# Tuning a nanobody against a bacterial Nudix hydrolase domain protein

The target is a Nudix hydrolase domain-containing protein from bacteria.

Target sequence: MIQCPQMAKRSAGLLMYRRKGGVLEVLLVHPGGPYWARRDEGAWSFPKGEYDSGLEDALDAAKREFTEETGFAPGTRHLSLGEARQRGGKLVSAWAFEGDCDPEALVSNTFELEWPPRSGTLRTFAEADRGAWFATASARRSILPGLVVFIDRLEALRP

Starting nanobody, numbered sequentially along the chain: QVQLVESGGGLAQAGGSLRLSCAASGRTDSIDLMAWFRQPPGKEREFVAAGDWIVGITYYADSVKGRFTISRDNAKNTVYLQMNSLKPEDTAVYYCAAAEVDPYRPPVGYDYWGQGTQVTVSS

Predicted structure:
Amino acid sequence: MIQCPQMAKRSAGLLMYRRKGGVLEVLLVHPGGPYWARRDEGAWSFPKGEYDSGLEDALDAAKREFTEETGFAPGTRHLSLGEARQRGGKLVSAWAFEGDCDPEALVSNTFELEWPPRSGTLRTFAEADRGAWFATASARRSILPGLVVFIDRLEALRP
Amino acid sequence: QVQLVESGGGLAQAGGSLRLSCAASGRTDSIDLMAWFRQPPGKEREFVAAGDWIVGITYYADSVKGRFTISRDNAKNTVYLQMNSLKPEDTAVYYCAAAEVDPYRPPVGYDYWGQGTQVTVSS
Repeated sequence: MIQCPQMAKRSAGLLMYRRKGGVLEVLLVHPGGPYWARRDEGAWSFPKGEYDSGLEDALDAAKREFTEETGFAPGTRHLSLGEARQRGGKLVSAWAFEGDCDPEALVSNTFELEWPPRSGTLRTFAEADRGAWFATASARRSILPGLVVFIDRLEALRP
Repeated sequence: QVQLVESGGGLAQAGGSLRLSCAASGRTDSIDLMAWFRQPPGKEREFVAAGDWIVGITYYADSVKGRFTISRDNAKNTVYLQMNSLKPEDTAVYYCAAAEVDPYRPPVGYDYWGQGTQVTVSS
């Protein structure tokens, strides 16, 4: 008997980094929408999104998602950070690149959500409502726990 | 456990006003979204207004905008619905509802409901 297949979802993203005063920093974004509005520690991410691996290369998806969520250029030289499995079996692939930006200039794409629940009204929210630079120690505290591994891998590359 | 108790319903004339209260008790420290719904006679329960008290944003159904105001007493876990310029079609049982906002379990509904208070508006 064939059950409805549960395909592993795939996401891809970019972790922009810089050195400022000798300190390695990463750009993280905070998720928009009402679910995350007052959550900070453990809520941040690097720009990433789901893609169809049969139709799009993972690095290409990572570059597209980065620009869609930030409005910033995705760079031209990318270091692989490999993959990590998330809760529910989702696979996240990530790359890093060196860059700089003013996080206050971030411009994100949007999504719709019925909010408040059962209101009958769709409301528009940004995918990323803000960005910030984090030193790697504070990035580990702020990022979603399942993504901490990518901070570790970036640091191990000594970029 | 959270319990919600509505009060302030009753009879009003068209054009009149009523103020409903919803007192929340119990484990209320995680309640961030509170709303009013109403069920007119013979109809399904419908959204009226909501307050997201973390960010201070209020929401209204189109049918009540400009006439109803949702607010909260910061000294108490009480939410109010000020209903002005009442119309006969505002006649309904009014329910208070509350949701815990959890980024890992997004609310698709409300976790807690009151028993309701009757509002009747005569022409």

None of these binders has been made or assayed, so every structure and outcome is a prediction.

Variant 1. The nanobody takes glutamine in place of Ser30 and tyrosine in place of Asp32 in CDR1, plus methionine in place of Tyr110 in CDR3. In silico, it greatly underperforms the starting design, our first template. In that template, Asp32 forms a salt bridge with target Arg38, Tyr110 rests on target Pro117 and hydrogen-bonds to its backbone, and Ser30 has no steady partner. The variant cannot be placed reliably on the target. Losing the salt bridge or the hydrogen bond could be responsible, but the swaps cannot be judged separately.

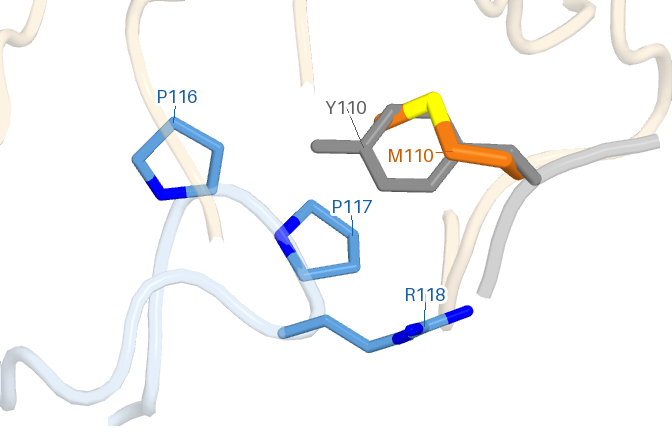
Methionine in place of Tyr110, overlaid on the template's pose near target Pro116, Pro117 and Arg118, with the old side chain gray, the new one orange and target residues blue. Throughout, dashed lines are the polar contacts of just the one model drawn; only those that persist from model to model count as bonds in the text.

Variant 2. Threonine in place of Val55, in CDR2, leaves the modelled interaction about the same. The two side chains are similar in size and shape, and each only grazes target Ala37, so the added hydroxyl probably has little to do. Binder Pro106 loses its contact with target Tyr35 at no evident cost. The template keeps valine.

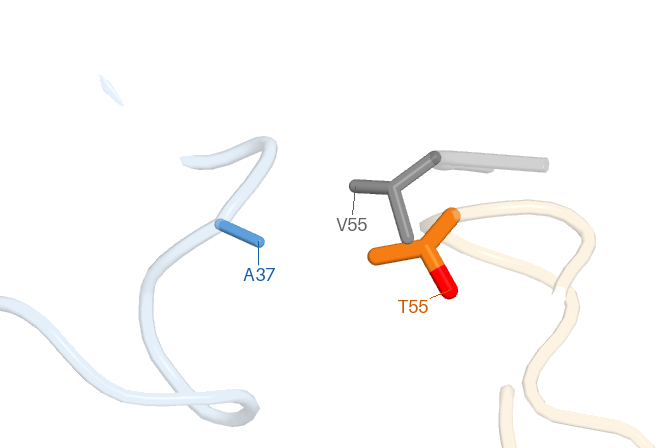
Threonine in place of Val55, beside target Ala37.

Variant 3. Proline in place of Val108, in CDR3, is favored by the calculation. Valine brushes target Pro117 and Arg118, whereas proline brushes only Pro117, and binder Pro107 no longer lies against target Tyr35. These contacts do not explain the gain. Because proline restricts the backbone, it may help hold the loop in a useful shape. This variant becomes the template.

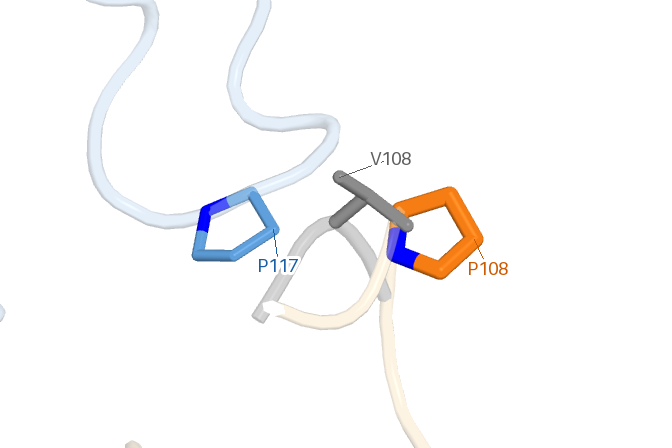
Proline in place of Val108, next to target Pro117.

Variant 4. With aspartate in place of Tyr110 in CDR3, the modelled interaction gets much weaker. Tyrosine offers target Pro117 both a packing surface and a hydrogen bond to its backbone, and with aspartate no dependable binding arrangement emerges. Aromatic rings pair well with proline rings, and a short, charged side chain probably lacks both the surface and the reach. Tyr110 stays.

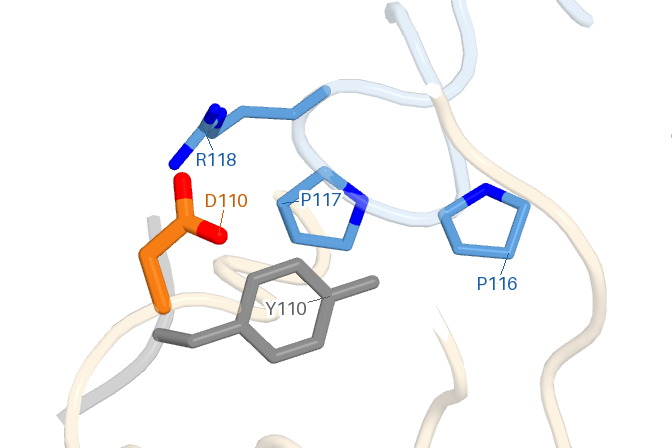
Aspartate in place of Tyr110, overlaid on the template's pose by target Pro116, Pro117 and Arg118.

Variant 5. Tryptophan in place of Ala50, in CDR2, is expected to hurt badly. Alanine's methyl group sits directly against target Pro116, while the tryptophan variant finds no convincing fit on the target. The likely reason is crowding, with a large double ring claiming space that the target's loop needs. The swap is dropped.

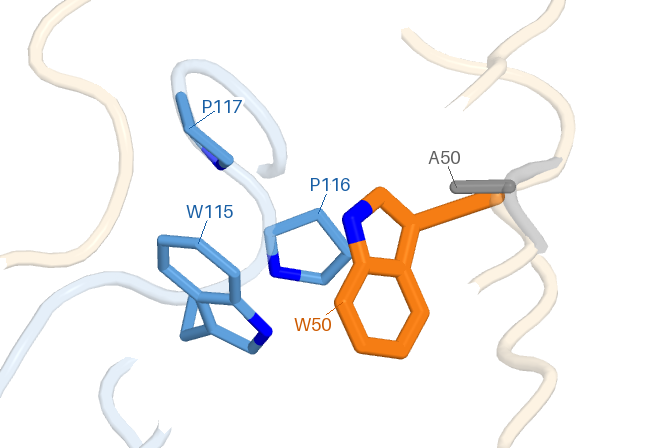
Tryptophan in place of Ala50, laid onto the template's pose with target Trp115, Pro116 and Pro117.

Variant 6. The design with isoleucine in place of Val101, in CDR3, outperforms the template in silico. Both residues nestle against target Tyr35 and Trp115, but with isoleucine a backbone hydrogen bond to target Arg39 also appears. One extra carbon may fill the space by these aromatic rings better and settle the main chain where it can bond. Ile101 joins the template.

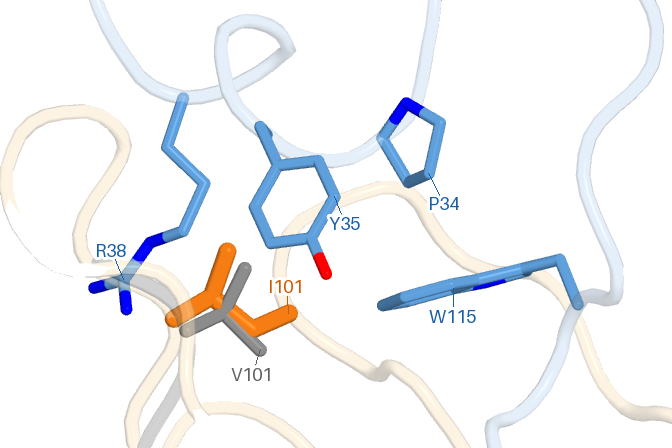
Isoleucine in place of Val101, among target Pro34, Tyr35, Arg38 and Trp115.

Variant 7. Glutamate in place of Ile54, in CDR2, makes little difference to the calculation. Isoleucine leans on target Arg38, whereas glutamate hardly reaches it and forms no salt bridge despite the opposite charge. Elsewhere, binder Pro108 gains contact with target Trp115, perhaps offsetting the lost packing. The template is unchanged.

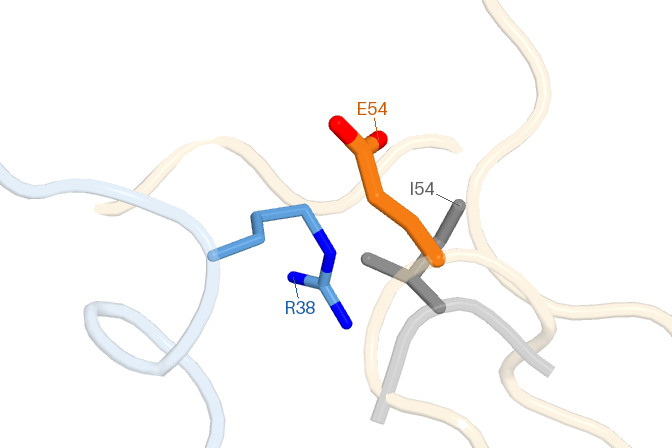
Glutamate in place of Ile54, near target Arg38.

Variant 8. Phenylalanine in place of Ile101, in CDR3, is disfavored by the calculation. The ring still meets target Tyr35 and Trp115, but the backbone hydrogen bond to target Arg39 disappears, and binder Pro103 comes off Tyr35. A new salt bridge from binder Asp32 to Arg39 and a hydrogen bond from binder Tyr59 to Trp115 do not compensate. The ring seems too bulky for the loop to seat well, and isoleucine remains.

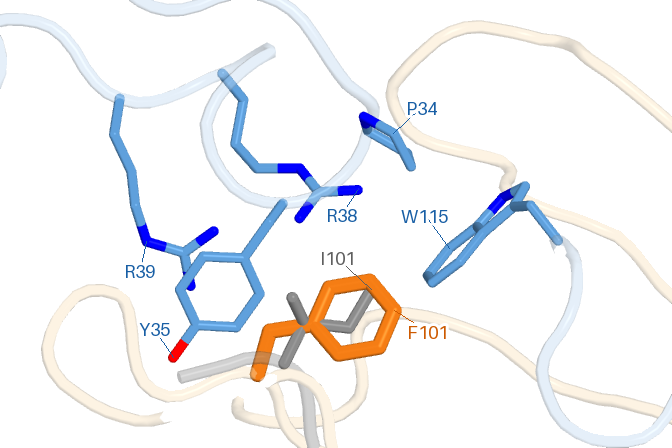
Phenylalanine in place of Ile101, with target Pro34, Tyr35, Arg38, Arg39 and Trp115.

Variant 9. Putting tyrosine in place of Pro103, in CDR3, makes the modelled interaction far weaker. Proline tucks against target Tyr35, Trp36 and Arg39, and tyrosine keeps only the aromatic partners. Its neighbors in the binder suffer too: Ile101 loses its backbone hydrogen bond to Arg39, Tyr104 leaves Trp36, and Pro106 leaves Tyr35. This suggests that Pro103, which is retained, shapes the whole stretch of loop.

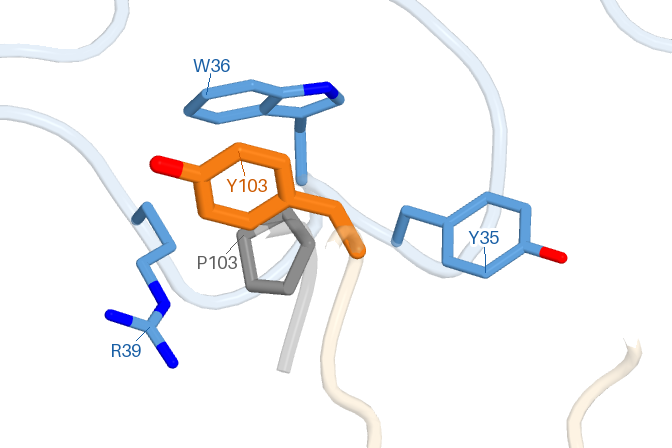
Tyrosine in place of Pro103, beside target Tyr35, Trp36 and Arg39.

Variant 10. With arginine in place of Gly109 in CDR3, the design performs on a par with the template in silico. Glycine skims target Pro117, and arginine finds no lasting partner. Target Trp115 gains a hydrogen bond from binder Tyr59 and packing from binder Pro108, while binder Ile101 loses its backbone bond to target Arg39. These shifts may cancel out, and the template stands.

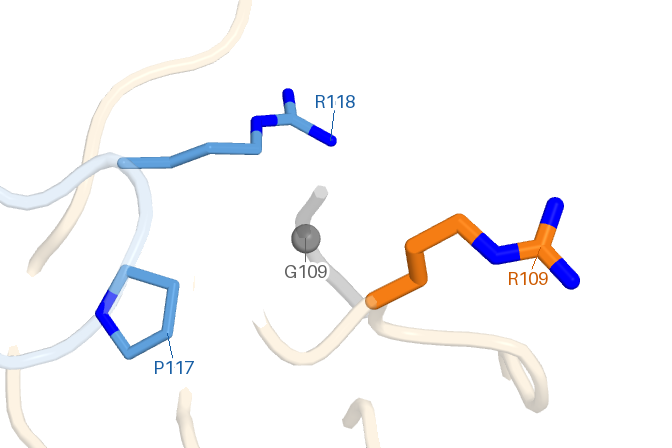
Arginine in place of Gly109, near target Pro117 and Arg118.

Variant 11. Glutamine in place of Tyr104, in CDR3, is expected to hurt. Tyrosine lies against target Trp36, which glutamine only just touches. A flexible, polar amide is probably a poor substitute for a broad ring next to tryptophan, and the template keeps Tyr104.

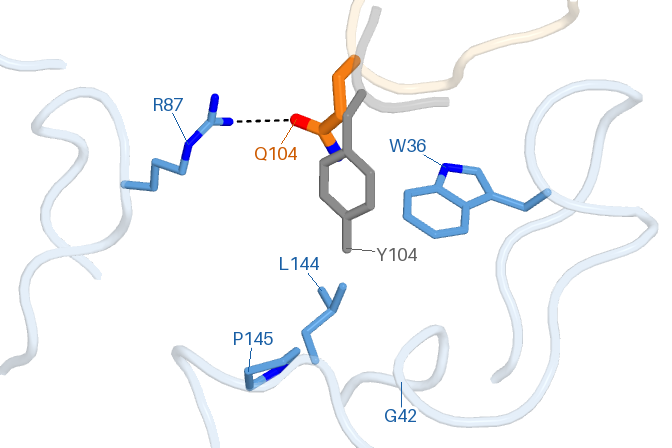
Glutamine in place of Tyr104, with target Trp36, Gly42, Arg87, Leu144 and Pro145.

Variant 12. This design combines glutamate in place of Ile54 and serine in place of Ile57 in CDR2 with arginine in place of Gly109 in CDR3. The modelled interaction gets stronger. Glu54 now both lies along target Arg38 and forms a salt bridge with it. Binder Val55 also settles onto target Ala37 and Arg38, and binder Pro108 onto target Trp115. Position 57 has no steady target contact before or after, and Arg109 gives up glycine's faint touch on target Pro117. The glutamate and arginine swaps are each neutral alone, so serine may let CDR2 sit closer, but it is not tested by itself. All three swaps enter the template.

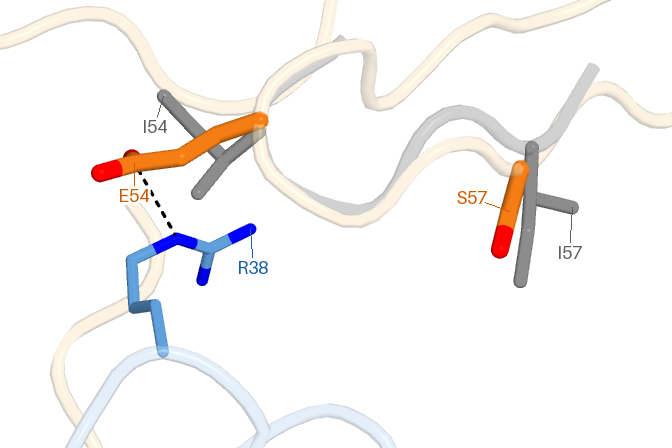
Glutamate in place of Ile54 and serine in place of Ile57, with target Arg38.

Variant 13. The swaps are tyrosine in place of Leu33 in CDR1, asparagine in place of Asp52 in CDR2 and arginine in place of Tyr110 in CDR3. The calculation strongly disfavors them. In the template, Leu33 touches target Pro117, Asp52 forms a salt bridge with target Arg38, and Tyr110 hydrogen-bonds to Pro117's backbone while packing against it and target Arg118. The variant has no trustworthy position on the target and is discarded. Removing a negative charge and adding a positive one plausibly clashes with this arginine-rich site, though no single swap can be blamed.

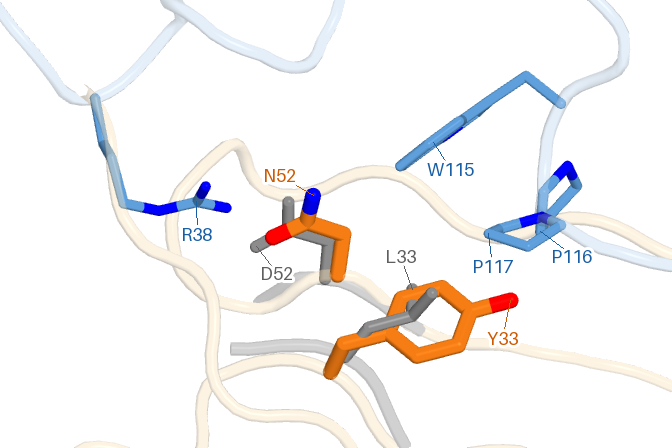
Tyrosine in place of Leu33 and asparagine in place of Asp52, overlaid on the template's pose with target Arg38, Trp115, Pro116 and Pro117.

Variant 14. Alanine in place of Val55 in CDR2 comes with glycine in place of Asp102 and glutamate in place of Pro103 in CDR3. The result underperforms by a wide margin in silico. Valine's packing against target Ala37 and Arg38 dwindles to a light touch on Arg38, and Glu103 merely grazes target Arg39, abandoning proline's contacts with target Tyr35 and Trp36. Gly102 gains a backbone hydrogen bond to Arg39 where aspartate had no steady contact, but binder Ile101 loses its own. Binder Tyr104 and Pro106 lose their aromatic partners, as in variant 9, which points to the missing proline without proving it. Binder Leu33 picks up target Trp115, apparently to little avail, and none of the swaps is kept.

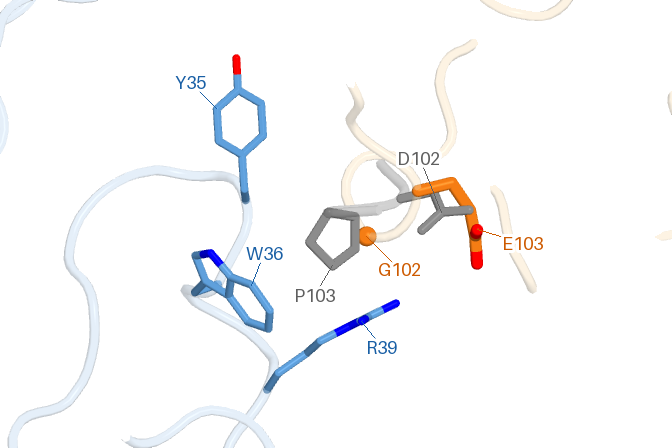
Glutamate in place of Pro103 and glycine in place of Asp102, near target Tyr35, Trp36 and Arg39.

Variant 15. CDR2 takes isoleucine in place of Glu54 and threonine in place of Val55, while CDR3 takes valine in place of Pro108. The modelled interaction holds roughly steady. Ile54 still rests on target Arg38 but without the salt bridge, and Thr55 trades valine's packing on target Ala37 and Arg38 for a glancing contact with Ala37. Binder Ile101 also loses its bond to target Arg39. In return, Val108 keeps proline's contacts with target Tyr35, Trp115 and Pro117 and adds a backbone hydrogen bond to Tyr35, while binder Leu33 reaches Trp115. Gains and losses appear to balance, and the template stays.

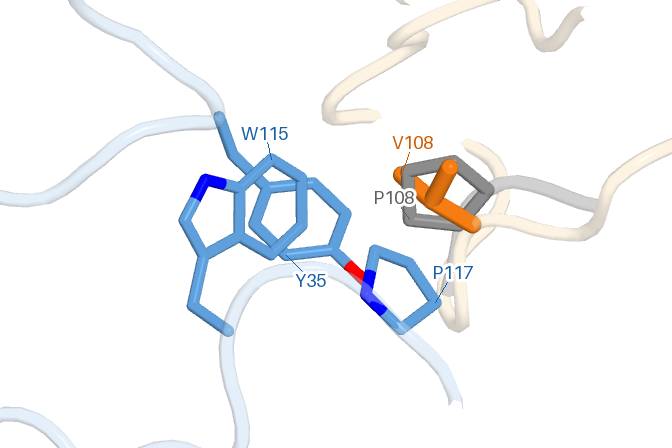
Valine in place of Pro108, among target Tyr35, Trp115 and Pro117.

Variant 16. Methionine in place of Leu33 in CDR1, valine in place of Ala50 in CDR2 and arginine in place of Tyr110 in CDR3 are together expected to hurt severely. The original residues all grip one target loop: Leu33 at Pro117, Ala50 at Pro116, and Tyr110 at Pro117 and Arg118. The variant yields no reliable complex and is set aside. Crowding at position 50 and losing the tyrosine's ring and hydrogen bond would fit variants 5 and 4, though their shares here are unknown.

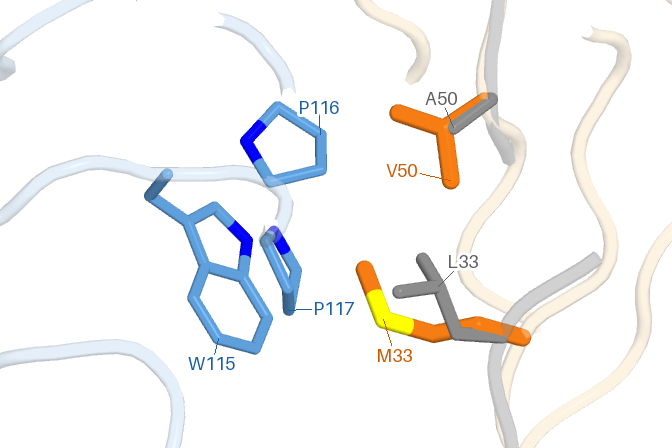
Methionine in place of Leu33 and valine in place of Ala50, laid onto the template's pose by target Trp115, Pro116 and Pro117.

The best design overall is variant 12, which differs from the start by Glu54, Ser57, Ile101, Pro108 and Arg109. It far outperforms the starting nanobody in silico, although confidence in its predicted interface is only moderate.

Final sequence: QVQLVESGGGLAQAGGSLRLSCAASGRTDSIDLMAWFRQPPGKEREFVAAGDWEVGSTYYADSVKGRFTISRDNAKNTVYLQMNSLKPEDTAVYYCAAAEIDPYRPPPRYDYWGQGTQVTVSS

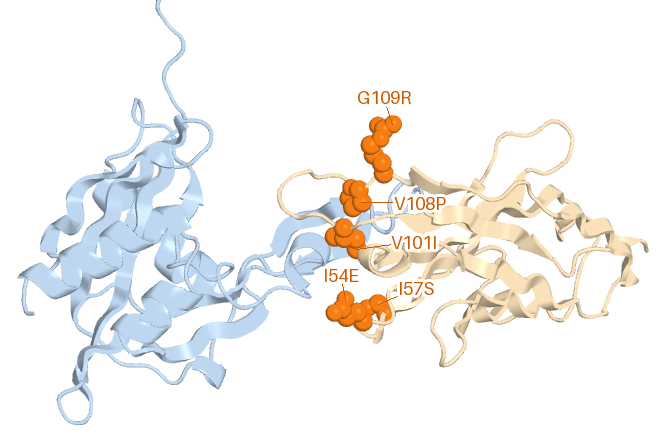
The whole final complex, with the target pale blue, the binder pale orange and side chains that differ from the start as orange spheres.

The predictions favor a binder that cradles the target's loop from Trp115 to Ser119, with tyrosine at binder position 110 and a small alanine at 50. Binder Leu33, Tyr59 and the framework residues Phe37, Phe47 and Trp113 line the same cradle, though none is tested alone. Against target Tyr35 and Trp36, the calculation prefers a CDR3 with a medium, branched hydrophobic residue at 101, proline at 103 and an aromatic ring at 104. Proline at 108 is favored as a single swap, but valine serves about as well in another combination. Around target Arg38, the best design places acidic residues at 32, 52 and 54, although the salt bridge from 54 depends on context and appears replaceable. The changes to avoid, by these predictions, are bulky rings at 50 or 101, trading the ring at 104 for a polar amide, and giving up Pro103 or Tyr110.